Interviewer: The target is the protein component of ribonuclease P from Bacteroidota: MQLSQRFRKNERLCSRYLIEKLFKEGSSFLVFPIRVTYFQIEGREIARLKSPLQVMFSVSKKRFKKSVQRNRIKRLMRECWRINKSPLTEKINKHEKHIIISLVFIGESIPDFALLNTKIISIIKRLNHLIIGNNTHLPNEK

The starting binder is a nanobody, numbered sequentially along its chain: QVQLVESGGGLVQAGGSLRLSCAASGSPIRLQDIGWYRQAPGKQRELVAAIEFDGELAYADSVKGRFTLSRDNAKNTVYLQMNSLKPEDTAVYYCNVLGYRDYWGQGTQVTVSS

Computed backbone of the complex, before any changes:
Amino acid sequence: MQLSQRFRKNERLCSRYLIEKLFKEGSSFLVFPIRVTYFQIEGREIARLKSPLQVMFSVSKKRFKKSVQRNRIKRLMRECWRINKSPLTEKINKHEKHIIISLVFIGESIPDFALLNTKIISIIKRLNHLIIGNNTHLPNEK
Amino acid sequence: QVQLVESGGGLVQAGGSLRLSCAASGSPIRLQDIGWYRQAPGKQRELVAAIEFDGELAYADSVKGRFTLSRDNAKNTVYLQMNSLKPEDTAVYYCNVLGYRDYWGQGTQVTVSS
């Protein structure tokens, strides 16, 4: 395991204040079966972050009533995130950005690793595109 | 969470054209992967065209060259331009986030007469 692929405690979004801010002010999109909400932290609020990027993982209790199932899915999402996050974390650090993210699984069944990994890769590519912002207004996009 | 409403359907002669609209509210359309689907009576709903958040487009073989997707981020809307319409294009058309099956709008009816 490369050191850049570790997922450490300070990368977990746990602050009640920041979580509330994320869902109140963040932007969201869906890469089914994962709903993503993200928000760029700026100004004085940066001091609230223990890492330039913090992520929380969640699973709908409505669809998975057993905590063992929910914990399994969270663990899968976290592992897929851990092994694929480096391109995003590198760009965030290079451009001195500070981002909070929520990944919520809303699928109907426990996904296999390969499918979930593909979806997490897609999410990371999208976040990298959206957060850095150099293609937010593509020349031919109207 | 994004909400999507379809419009622009109607009755048209074979060979004609229609432009469908997928208007988004609650979240910017530019963040979403959007697909147009259609469902003819007695058939399963099928994906006919998709536009990804980065502008990448995909079309079903049955509509390639005749249907064109576009997106207007200022109006928060995705359009499906349907040209050279055939009777087999008759269906209720829906837009949705790609792969999301828990919700469908009312759709918009397209009827192509011969």

How does it sit?

Designer: The predictions give it no reliable placement on the target. Every structure and binding effect here comes from computation rather than measurement.

Interviewer: I'm deciding whether to order G99->I, in CDR3. Does it bind better or worse?

Designer: Worse, by prediction. Neither version settles on the target, so contacts can't explain it. The start remains the working design.

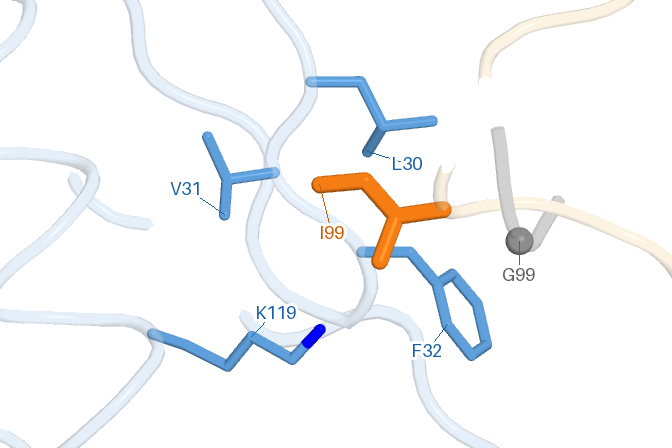
G99->I near target L30, V31 and F32, with the old side chain gray, the new one orange and target residues blue. Here and below, any dashes link polar atoms that lie close in one sampled model; some don't hold up in repeat predictions, and the text doesn't count them.

Interviewer: Do P28->T and I29->V in CDR1, with D102->G in CDR3, strengthen the hold?

Designer: No, predicted binding gets weaker. The placement stays uncertain, and no single substitution can be blamed.

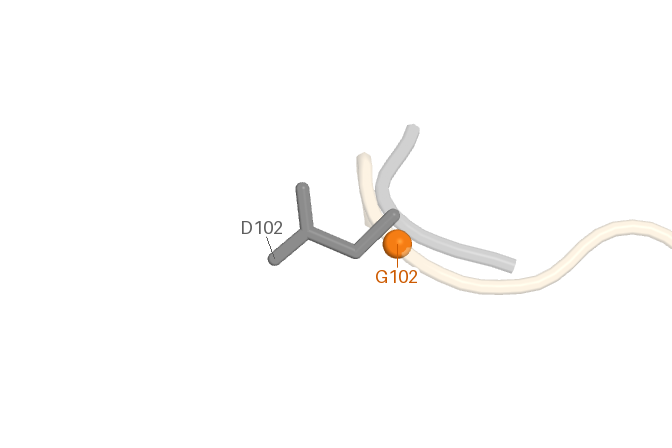
D102->G, with no target residue close enough to draw.

Interviewer: Does D102->E weaken the interaction?

Designer: No, the modelled interaction tightens, and a definite pose appears. Binder E102 forms a salt bridge with target R63 and rests against target F32 and E108. Glutamate's extra carbon plausibly brings its charge within reach of the arginine, outweighing the like charge of E108. This becomes the working design.

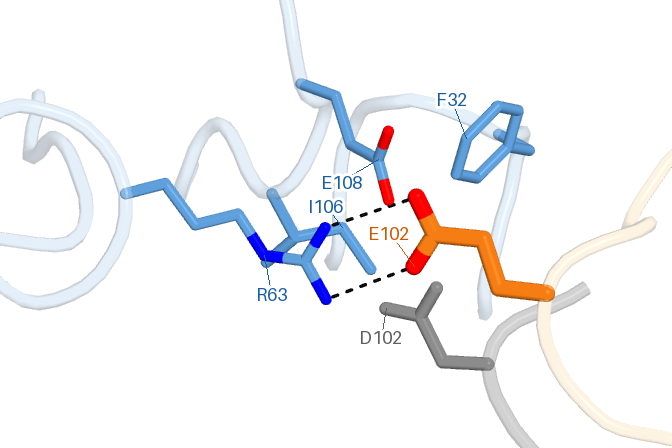
D102->E with target F32, R63 and E108.

Interviewer: Were the binder to carry L31->Y, in CDR1, how would it fare?

Designer: Likely far worse. The leucine nestles against target S27 and L130, and its backbone hydrogen-bonds to target R126. With tyrosine the pose becomes unreliable, perhaps because the ring is too bulky there.

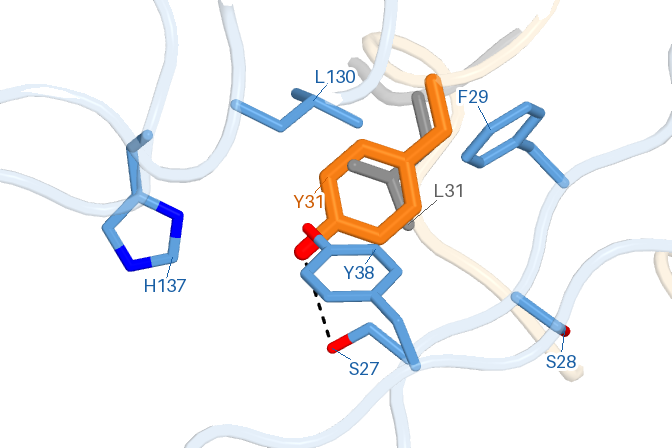
L31->Y with target S27, F29, Y38 and L130.

Interviewer: Would ordering G99->Y get me a better or worse binder?

Designer: Predicted binding drops sharply. The glycine only grazes target F32, and the tyrosine variant has no settled placement. Since isoleucine also does poorly, the loop may need glycine's small size or backbone freedom.

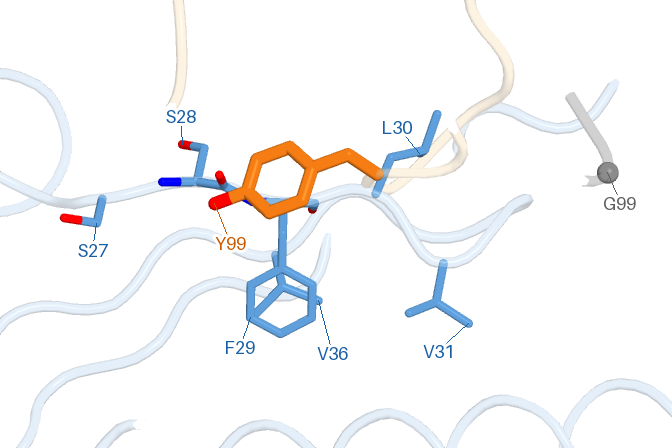
G99->Y, overlaid on the earlier pose, with target F29, L30 and V31.

Interviewer: Does Y100->F, in CDR3, strengthen the grip?

Designer: No, computed binding weakens. The tyrosine lies against target L30 and F32, while phenylalanine leaves the pose in doubt. Only the hydroxyl is removed, and the contacts don't show why it matters.

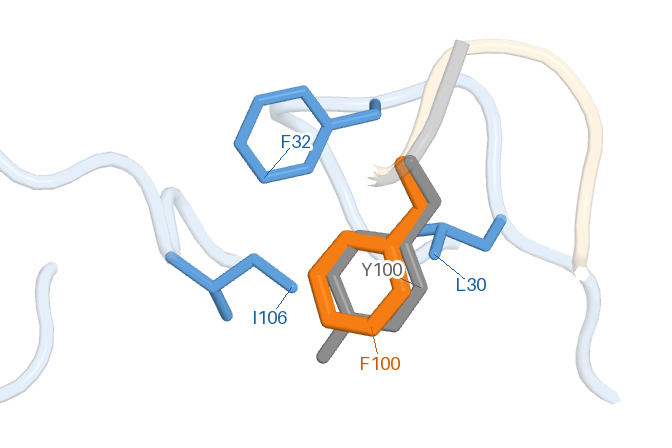
Y100->F with target L30, F32 and I106.

Interviewer: Does F53->L, in CDR2, weaken the interaction?

Designer: Yes, greatly, in the prediction. The phenylalanine leans on R126 and H129 in a target helix, and with leucine no dependable pose remains. A flat aromatic face probably suits arginine and histidine better than a branched side chain does.

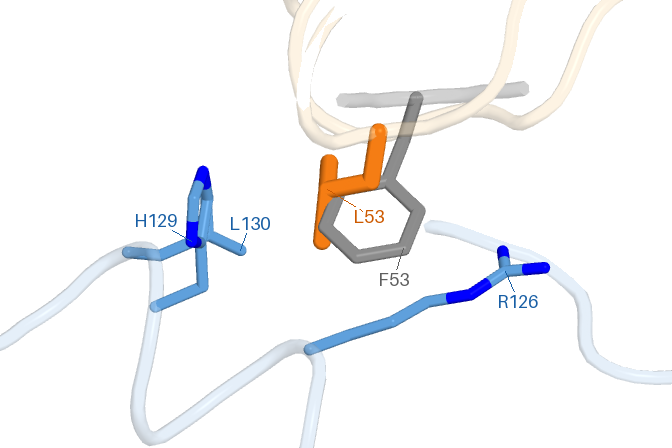
F53->L with target R126, H129 and L130.

Interviewer: How would the binder fare with L31->V?

Designer: Likely worse than the working design, and its placement is unclear. Valine may be too short to reach target S27 and L130 as leucine does. Taken with the tyrosine result, that suggests a close fit for size and shape.

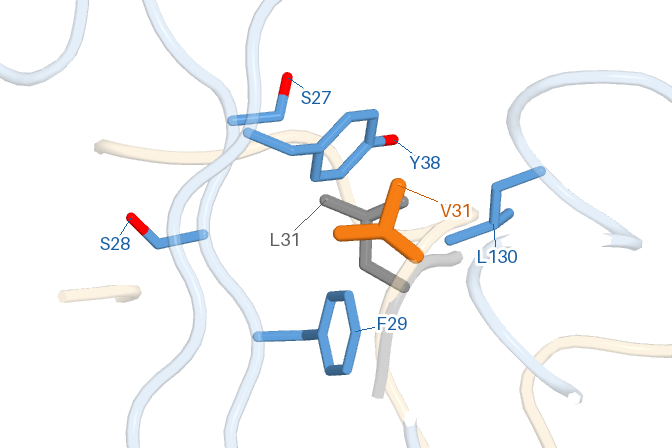
L31->V with target S27, F29, Y38 and L130.

Interviewer: If I order D33->Y, in CDR1, is binding better or worse?

Designer: Much worse, as modelled. The aspartate makes a salt bridge with target R126. Neutral tyrosine can't replace that charge pairing, which probably explains why the binder no longer sits in a defined way.

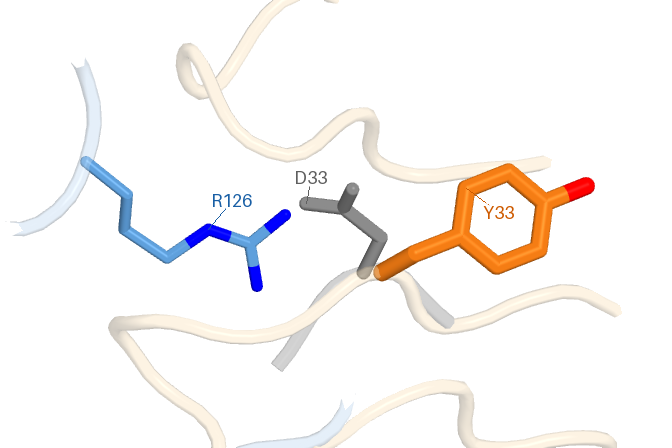
D33->Y, overlaid on the earlier pose, with target R126.

Interviewer: Does V97->P, in CDR3, strengthen the hold?

Designer: Yes, it strengthens predicted binding. Both side chains touch target L30, but CDR1 shifts. Binder L31 trades target S27 for F29, and binder Q32 moves its hydrogen bond from the backbone of target S28 to that of L30. Binder E102 also loses touch with target F32. Proline may stiffen the base of CDR3 in a way that favors this seating. The working design keeps it.

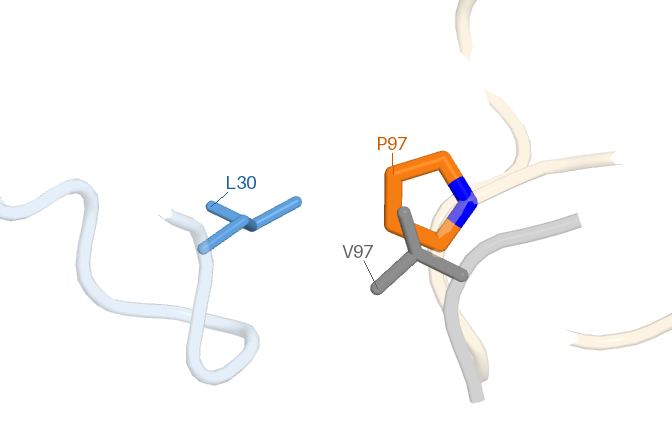
V97->P with target L30.

Interviewer: Does P28->M weaken the interaction?

Designer: Yes, the expected loss is large. The proline just brushes target Y38, and the methionine variant has no trustworthy pose. Losing so faint a contact doesn't explain the drop.

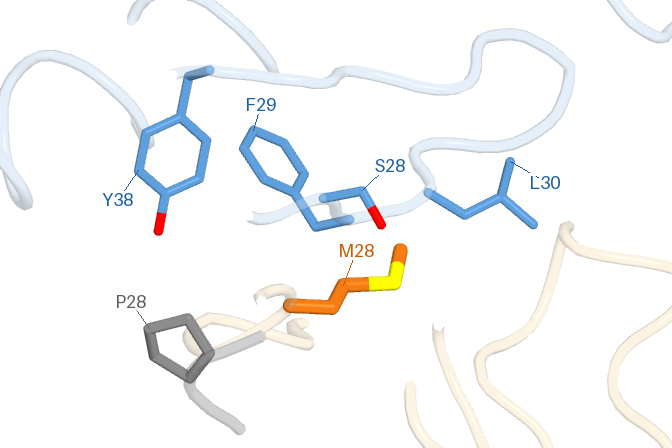
P28->M, overlaid on the earlier pose, with target S28, F29, L30 and Y38.

Interviewer: How would L31->Y fare now that the binder has P97?

Designer: Likely worse again. The leucine now sits among target F29, Y38 and L130, with its backbone still bonded to target R126. Tyrosine again unsettles the pose, so this hydrophobic patch seems to prefer leucine in either seating.

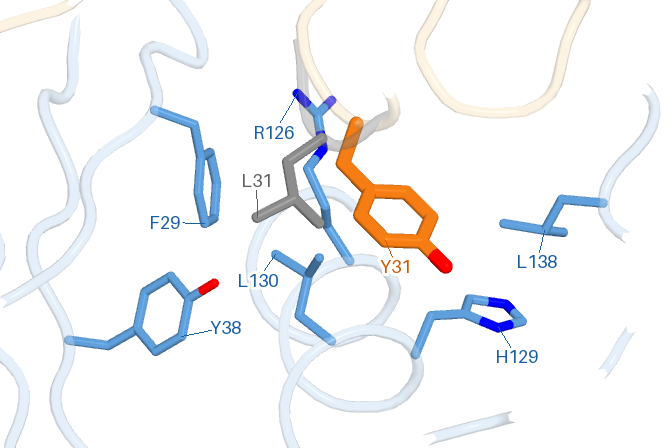
L31->Y with target F29, Y38, R126 and L130.

Interviewer: I'm weighing E52->D, in CDR2. Better or worse?

Designer: Far better, by prediction. Neither residue makes a lasting contact with the target, but nearby binder D54 gains a salt bridge with target K125. The effect looks indirect: the shorter side chain may let CDR2 position D54 toward the lysine. It joins the working design.

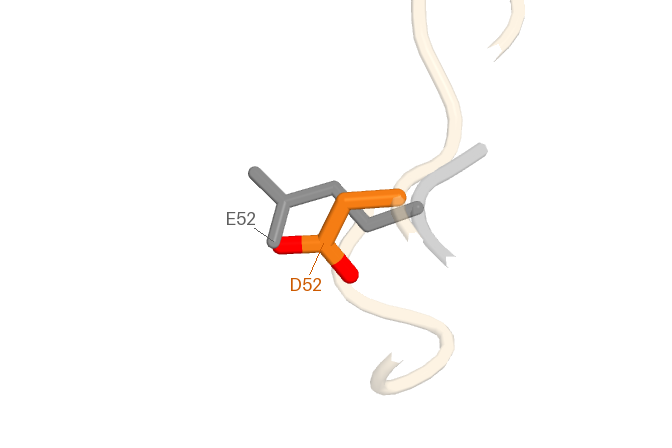
E52->D, with no target residue close enough to draw.

Interviewer: Do S27->T, P28->F and Q32->N, all in CDR1, strengthen the hold?

Designer: Yes, modelled binding strengthens. Binder T27 keeps serine's hydrogen bond to the backbone of target S28. Binder F28 lies against target H137 and P139, ring-shaped partners that suit an aromatic, whereas proline only skimmed target Y38. Binder N32 keeps the bond to the backbone of target L30, but its packing moves from L30 to F29.

At target S28, binder G26 gains a backbone-to-backbone hydrogen bond and binder V2 gains packing, while binder Q1 and V2 lose their backbone bonds. The substitutions carry forward together, and none can be credited alone.

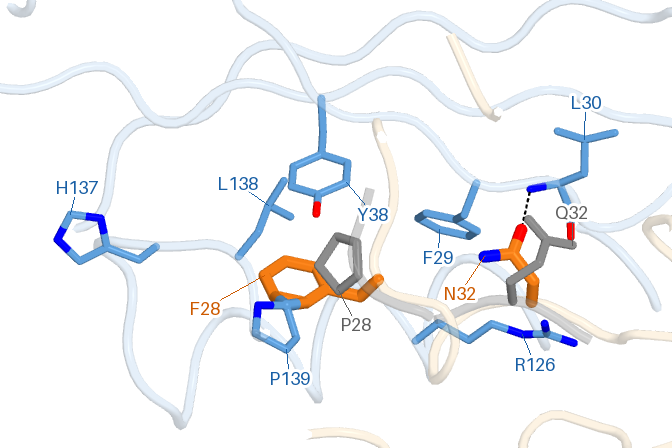
Q32->N and P28->F with target F29, L30, H137 and P139.

Interviewer: Do G26->L in CDR1, D54->Q in CDR2 and G99->S in CDR3 weaken the interaction?

Designer: Yes, predicted binding falls steeply and the pose becomes uncertain. Leucine could distort the backbone that bonds to target S28, glutamine lacks the charge to pair with target K125, and serine replaces the glycine beside target F32. Any of these might contribute.

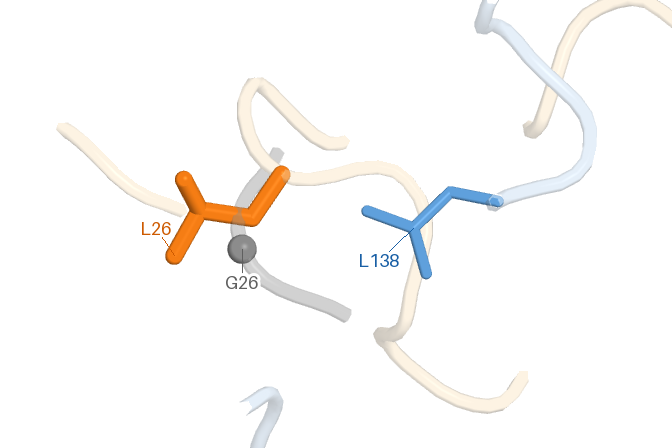
G26->L, overlaid on the earlier pose, with target L138.

Interviewer: Which design comes out best overall?

Designer: The one carrying D102->E, V97->P, E52->D, S27->T, P28->F and Q32->N. It has a confidently modelled interface and is predicted to bind far better than the start: QVQLVESGGGLVQAGGSLRLSCAASGTFIRLNDIGWYRQAPGKQRELVAAIDFDGELAYADSVKGRFTLSRDNAKNTVYLQMNSLKPEDTAVYYCNPLGYREYWGQGTQVTVSS

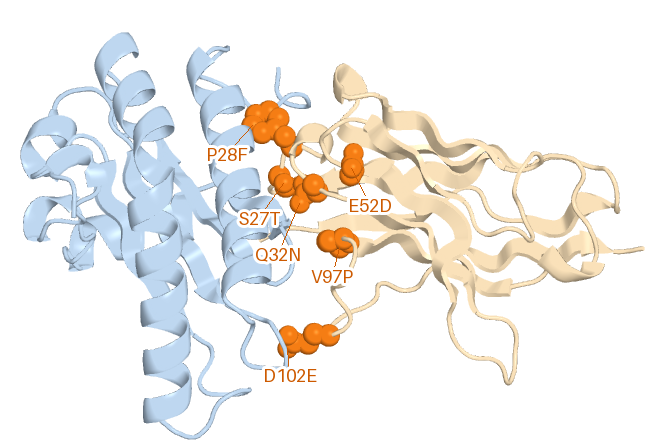
The whole final complex, target pale blue and binder pale orange, with side chains that differ from the start as orange spheres.

Interviewer: So what does this target want from a binder?

Designer: The predictions favor acidic side chains facing its basic ones: binder D33 with target R126, D54 with K125, and E102 with K62 and R63. Binder R101 supplies the reverse pairing with target E108.

They also favor well-fitted hydrophobic contacts: leucine at binder 31 among target F29, Y38 and L130, phenylalanine at binder 53 against the helix bearing K125, R126 and H129, and tyrosine at binder 100 over target L30, F32 and I106. Binder G26, T27 and N32 hydrogen-bond to the backbone of the target strand at S28 and L30, while binder F28 reaches the target loop at H137 and P139. Binder P97 and D52 seem to help by shaping their loops.

On the binder, the predictions argue against bulk at 99, tyrosine or valine at 31, methionine at 28, and giving up the charge at 33, the ring at 53 or the hydroxyl at 100.